# Mutating a minibinder against the flagellar chaperone FliS

The target is the flagellar secretion chaperone FliS from Gammaproteobacteria: MTRKGALQQYRQIGAQSAVTGANPHRLIQMLLEGVLEKIAVAKGAMARNDVTQKCTHISGAINIVDGLQSSLNHDQGGEIAANLDRLYDYVVRRLLEANLYNDGAMLEEVTYLLNEVKKGWDAISTAHSPMAYESSGTASIPPTSSR

The starting design is a 70-residue minibinder: DEESRAKRRAITRIILELTEYLQENPEEEPDDEKKKIKKFIERLLKALKKGDITVEELLELIKEFFAIFA

Co-folded model of the target and the binder:
Amino acid sequence: MTRKGALQQYRQIGAQSAVTGANPHRLIQMLLEGVLEKIAVAKGAMARNDVTQKCTHISGAINIVDGLQSSLNHDQGGEIAANLDRLYDYVVRRLLEANLYNDGAMLEEVTYLLNEVKKGWDAISTAHSPMAYESSGTASIPPTSSR
Amino acid sequence: DEESRAKRRAITRIILELTEYLQENPEEEPDDEKKKIKKFIERLLKALKKGDITVEELLELIKEFFAIFA
């Protein structure tokens, strides 16, 4: 397992999003979906005593959380960025503990916490309405939803 | 800050690697080395929870790690 590989995956996602025009809000949604998926796979592997798959997917989940944490805008995010930063620190610790003790309930706790973050993130998009077109990008290519 | 975050990432990676090492070679009766490794991991987890990891604490953790395999 190499840290370089996980970091390259985050960089590849960022580059692909810039090329495809995916907005930053959607990128965070994809990261949250990805970490939840890796935790689910790790939980199944843990139940089967598949150490290699469990550790691989726990490590992958932590890599994604690290990316979410590194993406926080502390300069403009204020208190919410600080609160998310502390939450992500806890999530990483809990994943490490779940991995060490083979404790599926700790994985369920992390899943719950990340789902609550995802609900809040998704609601921001819903509360703004899909009026990214109100930013008056082009009607034909709405990647101008840079908001 | 960024330096503190880098220290936490380094400790996280050590815990991940040691946990996998400990669990890939299971023994019904863990030997002395594996017991030391598990306690070291638990100490690293406590350091992460504490939050403010000094350079001296990090160095001592590194020395303890090497002592396990000496």
């Amino acid at each position: 397992m190499t840290r370089k590989g996980a970091l390259q995956q985050y960089r590849q996602i960022g580059a692909q999003s810039a090329v495809t025009g995916a907005n930053p809000h959607r990128l965070i949604q994809m990261l949250l979906e990805g970490v939840l998926e890796k935790i689910a796979v790790a939980k199944g592997a843990m139940a089967r005593n598949d150490v290699t798959q469990k550790c691989t997917h726990i490590s992958g989940a932590i890599n994604i959380v690290d990316g979410l944490q590194s993406s926080l805008n502390h300069d403009q995010g204020g208190e919410i960025a600080a609160n998310l930063d502390r939450l992500y620190d806890y999530v990483v610790r809990r994943l490490l503990e779940a991995n060490l003790y083979n404790d599926g309930a700790m994985l369920e706790e992390v899943t719950y916490l990340l789902n609550e973050v995802k609900k809040g993130w998704d609601a921001i998009s819903t509360a703004h309405s899909p009026m990214a077109y109100e930013s008056s990008g082009t009607a034909s290519i709405p990647p101008t939803s840079s908001r | 800050d960024e330096e503190s975050r880098a220290k936490r990432r380094a400790i996280t990676r050590i815990i991940l690697e040691l946990t996998e090492y400990l669990q890939e070679n299971p023994e019904e009766e863990p030997d002395d080395e594996k017991k030391k490794i598990k306690k070291f991991i638990e100490r690293l987890l406590k350091a992460l929870k504490k939050g403010d990891i000094t350079v001296e604490e990090l160095l001592e953790l590194i020395k303890e790690f090497f002592a396990i395999f000496a």

The site is a helical surface of FliS, where hydrophobic I62, L96 and L100 lie among charged residues such as D66, D89 and R93. The binder meets it with helices 1 and 2. All structures and binding outcomes here are computed, and none has been measured.

Each mutant is made from, and compared with, the current lead, meaning the best design so far.

## K46Q

Would the binder be expected to bind better or worse after K46Q?

Prediction: Neither, it should be similar. Position 46 on binder helix 2 makes no lasting target contact as lysine or glutamine. Binder L48 loses its contact with target R93, at no evident cost. The starting design remains the lead.

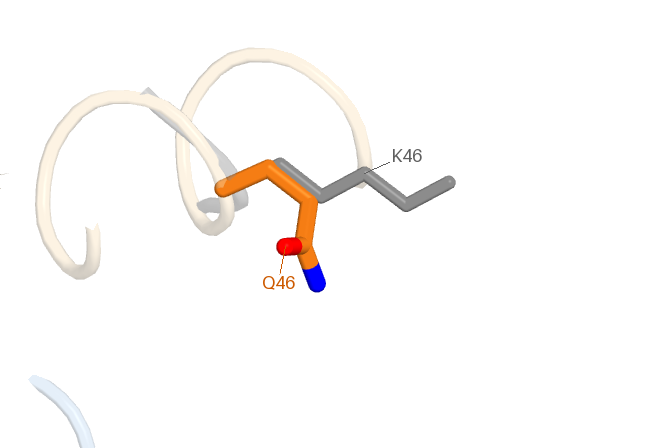
K46Q, with the old side chain gray and the new one orange; target residues, blue in close-ups, are too distant to appear here. In every panel, a dashed line is a polar contact in that particular model; the text goes by what most predictions agree on, which may be fewer bonds.

## R5E

With R5E, does the modelled binder become less sticky toward FliS?

Prediction: No, it is about equally sticky. On binder helix 1, R5 forms a salt bridge with target D85. Glutamate puts two negative charges together, but the pose shifts and binder R8 gains packing against target D89, which may compensate. The mutation is not kept.

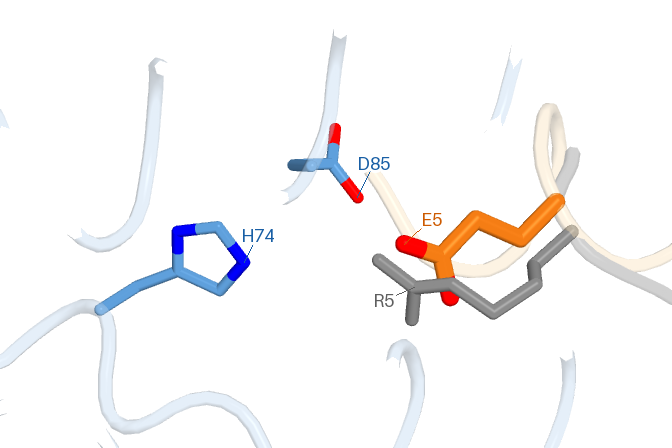
R5E beside target H74 and D85.

## T19D

Does T19D bring about stronger predicted binding than that of the current lead?

Prediction: No, binding weakens greatly. T19, on binder helix 1, rests against target N99 and L100, whereas the aspartate mutant cannot be placed reliably. Burying a charge beside a leucine probably costs too much, since the carboxylate must shed water. T19 stays.

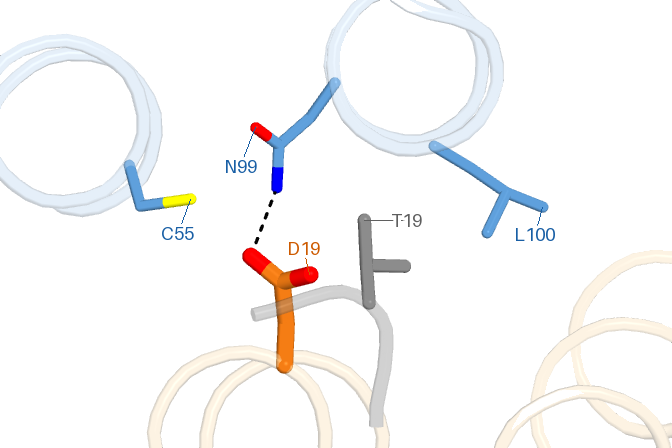
T19D with target C55, N99 and L100.

## L45K

If the binder carried L45K, would its computed binding get stronger?

Prediction: No, it would weaken sharply instead. L45 on binder helix 2 lies against target L96 and E97. With lysine, no convincing bound arrangement emerges. Despite the nearby glutamate, this spot seems to need hydrophobic packing, and the lead keeps its leucine.

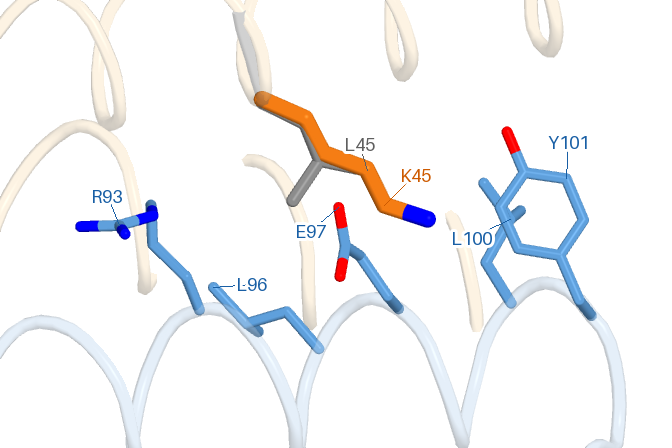
L45K laid onto the earlier design's pose, with target R93, L96, E97, L100 and Y101.

## L45V

Is the L45V mutant expected to bind less well than the current lead?

Prediction: Yes, less well. Leucine's fit against target L96 and E97 again gives way to an uncertain pose. Valine is hydrophobic but shorter, and it branches nearer the backbone, so reach and shape probably matter too. It is set aside.

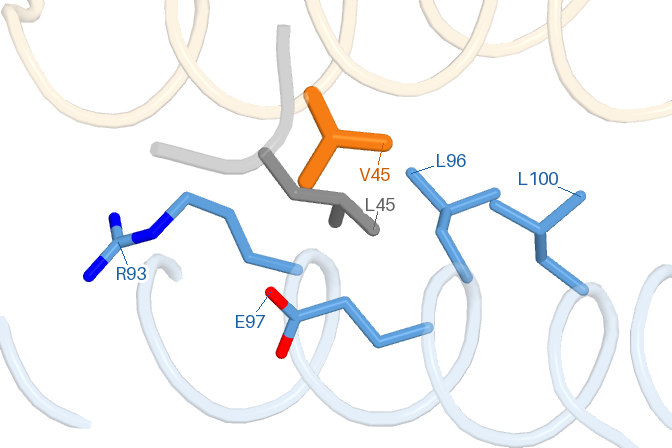
L45V facing target R93, L96, E97 and L100.

## L16S

Would predicted binding be better or worse after L16S?

Prediction: Worse. L16 on binder helix 1 nestles among target S59, I62 and L96, while serine only grazes them. The small polar side chain likely leaves this largely hydrophobic patch poorly covered. L16 stays.

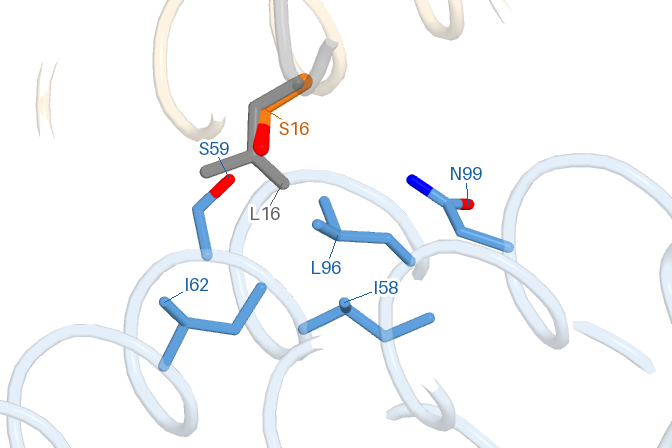
L16S among target I58, S59, I62, L96 and N99.

## R13P

Does R13P make the modelled binder less sticky?

Prediction: No, it is about as sticky as before. R13 on binder helix 1 hydrogen-bonds to target N63 but sits near the like-charged target R3. Proline engages neither, the pose shifts, and binder R9 and L48 lose their respective links to target D66 and R93. Proline also tends to strain helices, so the contacts do not readily explain this tolerance. The lead is unchanged.

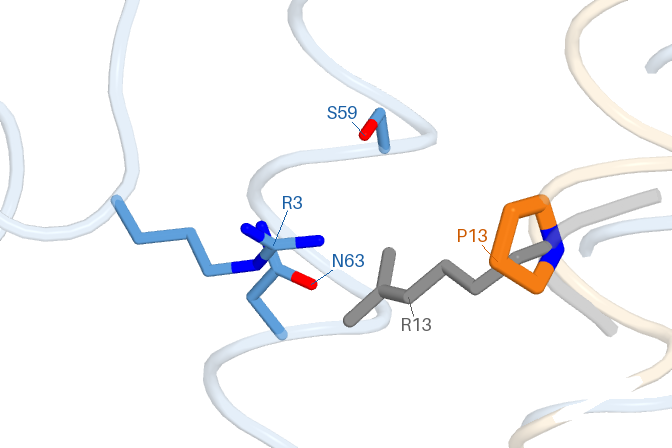
R13P with target R3, S59 and N63.

## F40L

Does F40L bring about stronger computed binding than that of the current lead?

Prediction: Yes, stronger binding results. Neither side chain at this position on binder helix 2 holds a target contact. The pose shifts, however, bringing binder R8 against target D89 and binder V55 against target Y90 and L113. The benefit is presumably indirect, perhaps through how the binder's helices settle together. This mutant becomes the current lead.

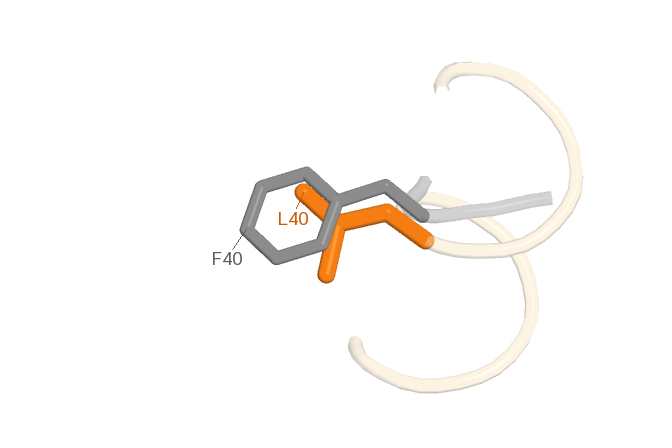
F40L, with no target residue near enough to draw.

## A70F

If the binder carried A70F, would its predicted binding get stronger?

Prediction: No, it would weaken. In the current lead, A70 in the binder's terminal loop touches target A123. Phenylalanine loses that contact, and the packing just gained by binder R8 and V55 disappears. The ring may be too bulky for that arrangement, and alanine is retained.

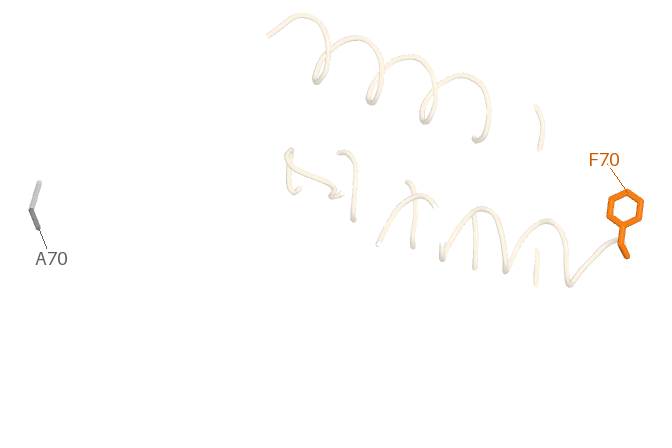
A70F, with the old binder laid onto the new pose and no target residue in range.

## F66D

Is the F66D mutant predicted to bind less well than the current lead?

Prediction: No, it binds better. F66 on binder helix 3 lies against target G120, W121 and I124, while aspartate has no stable partner. Binder R8 also loses its packing with target D89, and binder R13 its hydrogen bonds to target S59 and N63. These losses leave the gain unexplained. F66D joins F40L in the current lead.

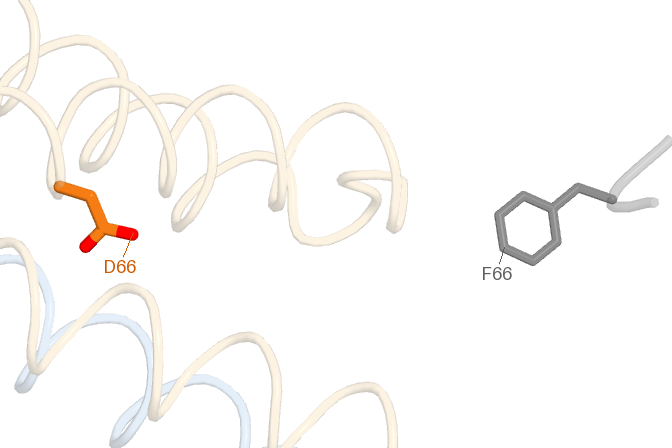
F66D, with the old binder laid onto the new pose and no target residue close enough to show.

## I15A

Should we expect better or worse binding after I15A?

Prediction: Neither, it should be similar. On binder helix 1, alanine still touches target L96 as isoleucine does, suggesting that the extra bulk adds little. The lead keeps I15.

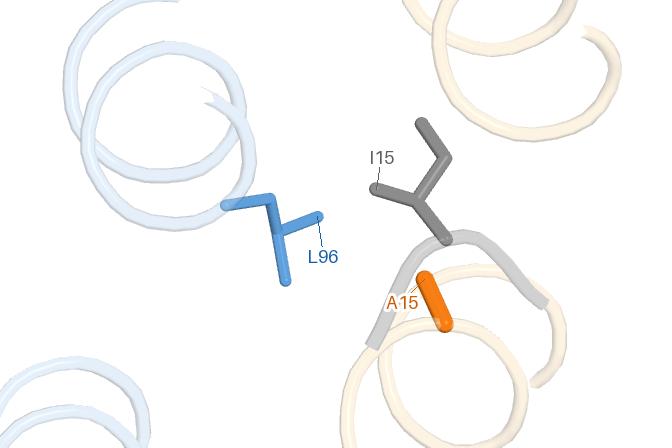
I15A next to target L96.

## T12I, E20Y and E24K

With T12I, E20Y and E24K together, does the modelled binder become less sticky?

Prediction: No, it becomes stickier. All three sit on binder helix 1. T12 touches target I62 and L96, whereas I12 touches V92 and L96, a plausible match for its nonpolar side chain. E20 meets only target C55, but Y20 spreads over V51, T52 and C55 and hydrogen-bonds to T52. E24 just brushes target V51, while K24 hydrogen-bonds to T52.

Broader packing may explain the gain, though no single mutation can take the credit. All three enter the current lead.

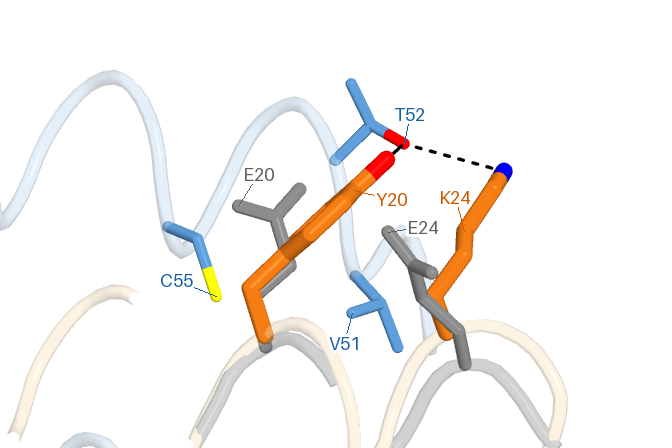
E20Y and E24K with target V51, T52 and C55.

## R8N, R9K and E42A

Do R8N, R9K and E42A bring about stronger predicted binding?

Prediction: No, binding roughly matches the current lead. On binder helix 1, N8 gives up the salt bridge to target D89, while K9 keeps the bridge to target D66 but loses the hydrogen bond to S70. On helix 2, A42 loses the hydrogen bond to target Y101, and binder K38 no longer rests on that ring. These contacts may gain little over contact with water. None of the mutations is kept.

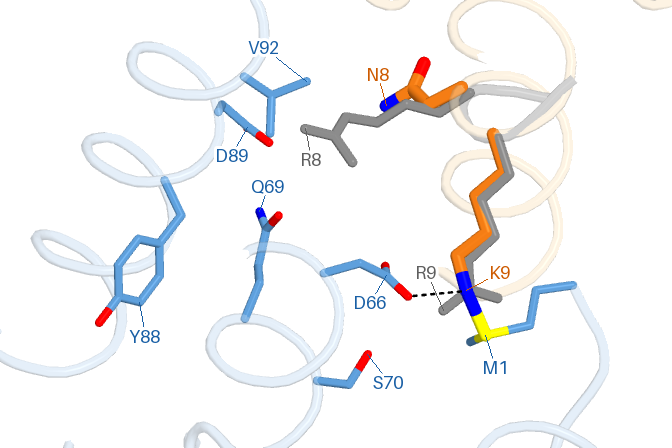
R9K and R8N, with target residues including D66, S70 and D89.

## R9K

If the binder carried R9K alone, would its computed binding get stronger?

Prediction: No, it would stay about the same. Lysine preserves the positive charge and the salt bridge to target D66. Arginine's additional hydrogen bond to target S70 appears dispensable. The lead is unchanged.

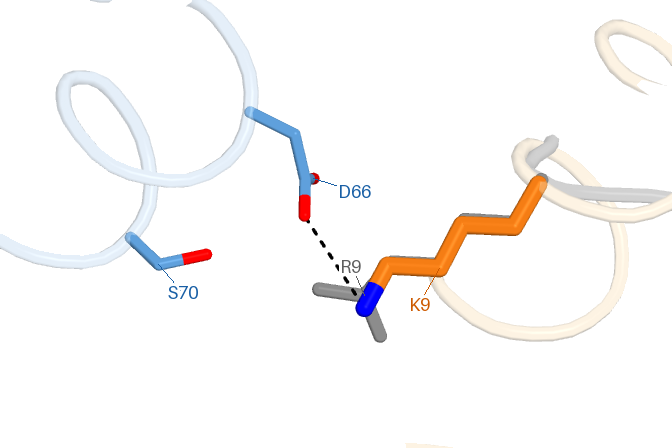
R9K beside target D66 and S70.

## K24R

Is the K24R mutant expected to bind less well than the current lead?

Prediction: No, about as well. Binder K24 hydrogen-bonds to target T52, whereas arginine merely skims target V51. That bond is therefore unlikely to be the main source of the earlier gain from T12I, E20Y and E24K. K24 stays.

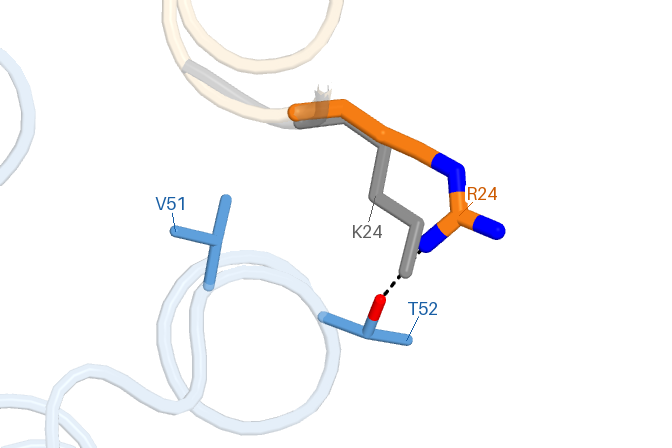
K24R near target V51 and T52.

## R9K, Q23N and L45I

Would predicted binding be better or worse after R9K, Q23N and L45I?

Prediction: Worse. Q23 on binder helix 1 touches target V51 and hydrogen-bonds to K54 and to the backbone of N99 and L100. Asparagine, one carbon shorter, keeps the first two contacts but loses the backbone bonds. Binder I45 still meets target L96 and E97, while binder L16 loses contact with target I62.

K9 again keeps only its bridge to target D66, a change tolerated alone. Suspicion thus falls on Q23N, L45I or both, and the mutant is set aside.

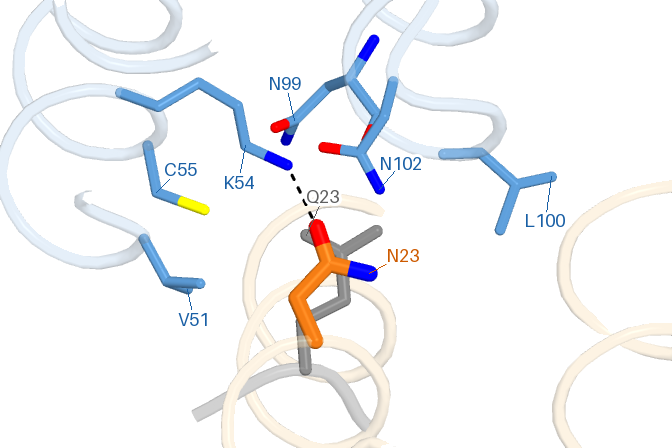
Q23N with target V51, K54, C55, N99, L100 and N102.

## L61F

Does L61F make the modelled binder less sticky toward FliS?

Prediction: No, it becomes stickier. Position 61 on binder helix 3 has no persistent target contact before or after, so the contacts offer no explanation. The larger ring might improve packing within the binder. L61F is carried into the current lead.

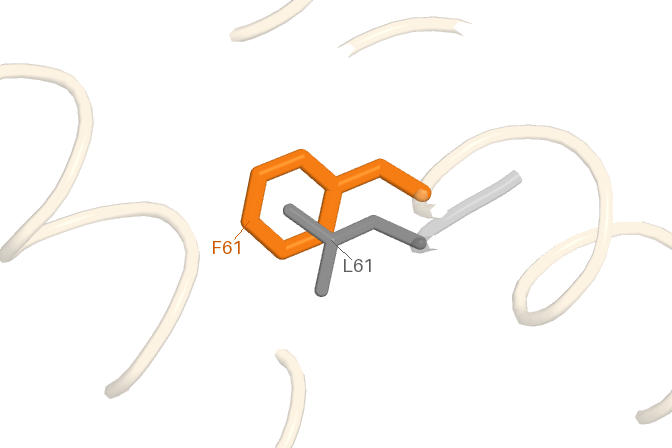
L61F, with no target residue near enough to appear.

## R9K, L45I and K49D

Do R9K, L45I and K49D bring about stronger predicted binding than that of the current lead?

Prediction: No, binding weakens. On binder helix 2, D49 keeps lysine's packing against target R93 and adds a salt bridge to it. I45 touches target R93 as well as L96 and E97, but binder L48 loses its hold on R93. K9 retains the bridge to target D66 without the bond to S70.

Both mutants containing L45I fare worse, which hints that isoleucine's shape fits poorly, although it is never tested alone. These mutations are not kept.

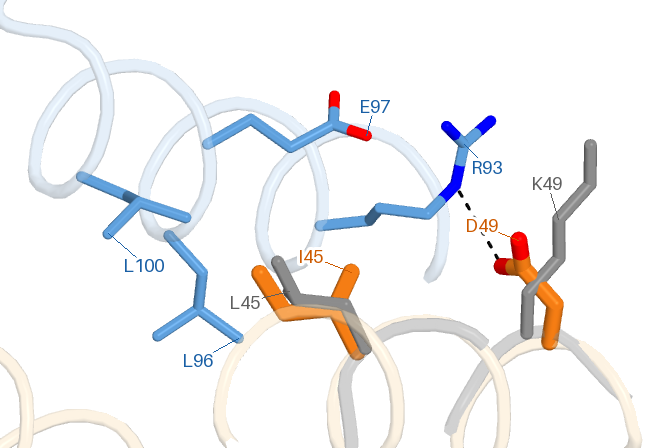
L45I and K49D, with the old binder laid onto the new pose, beside target R93, L96, E97 and L100.

## The resulting design

The best design overall is: DEESRAKRRAIIRIILELTYYLQKNPEEEPDDEKKKIKKLIERLLKALKKGDITVEELLEFIKEFDAIFA

It carries T12I, E20Y, E24K, F40L, L61F and F66D. It is predicted to bind far better than the starting design, and its interface is modelled with confidence.

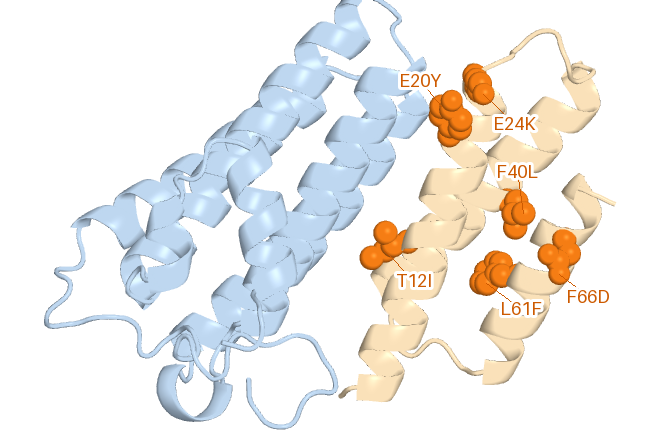
The final complex, with FliS pale blue, the binder pale orange and side chains that differ from the start as orange spheres.

## What FliS wants from a binder

The predictions favor an uncharged, closely fitting center over target I62, L96 and L100, with leucine at binder positions 16 and 45 and threonine at 19. They disfavor serine at 16, aspartate at 19, and lysine, valine or possibly isoleucine at 45.

On the less certain evidence of combined mutations, they also favor a hydrophobic residue at binder position 12, a tyrosine at 20 covering target V51, T52 and C55, and a glutamine at 23 long enough to reach the target backbone.

Binder positions 5, 8, 9, 13, 15, 24, 42 and 46 tolerate the substitutions tried, and an extra salt bridge does not ensure a gain. Binder L40, F61 and D66 each improve predicted binding without steadily touching FliS. The predictions therefore favor exploring beyond the contact surface while avoiding new charges or shorter side chains at its center.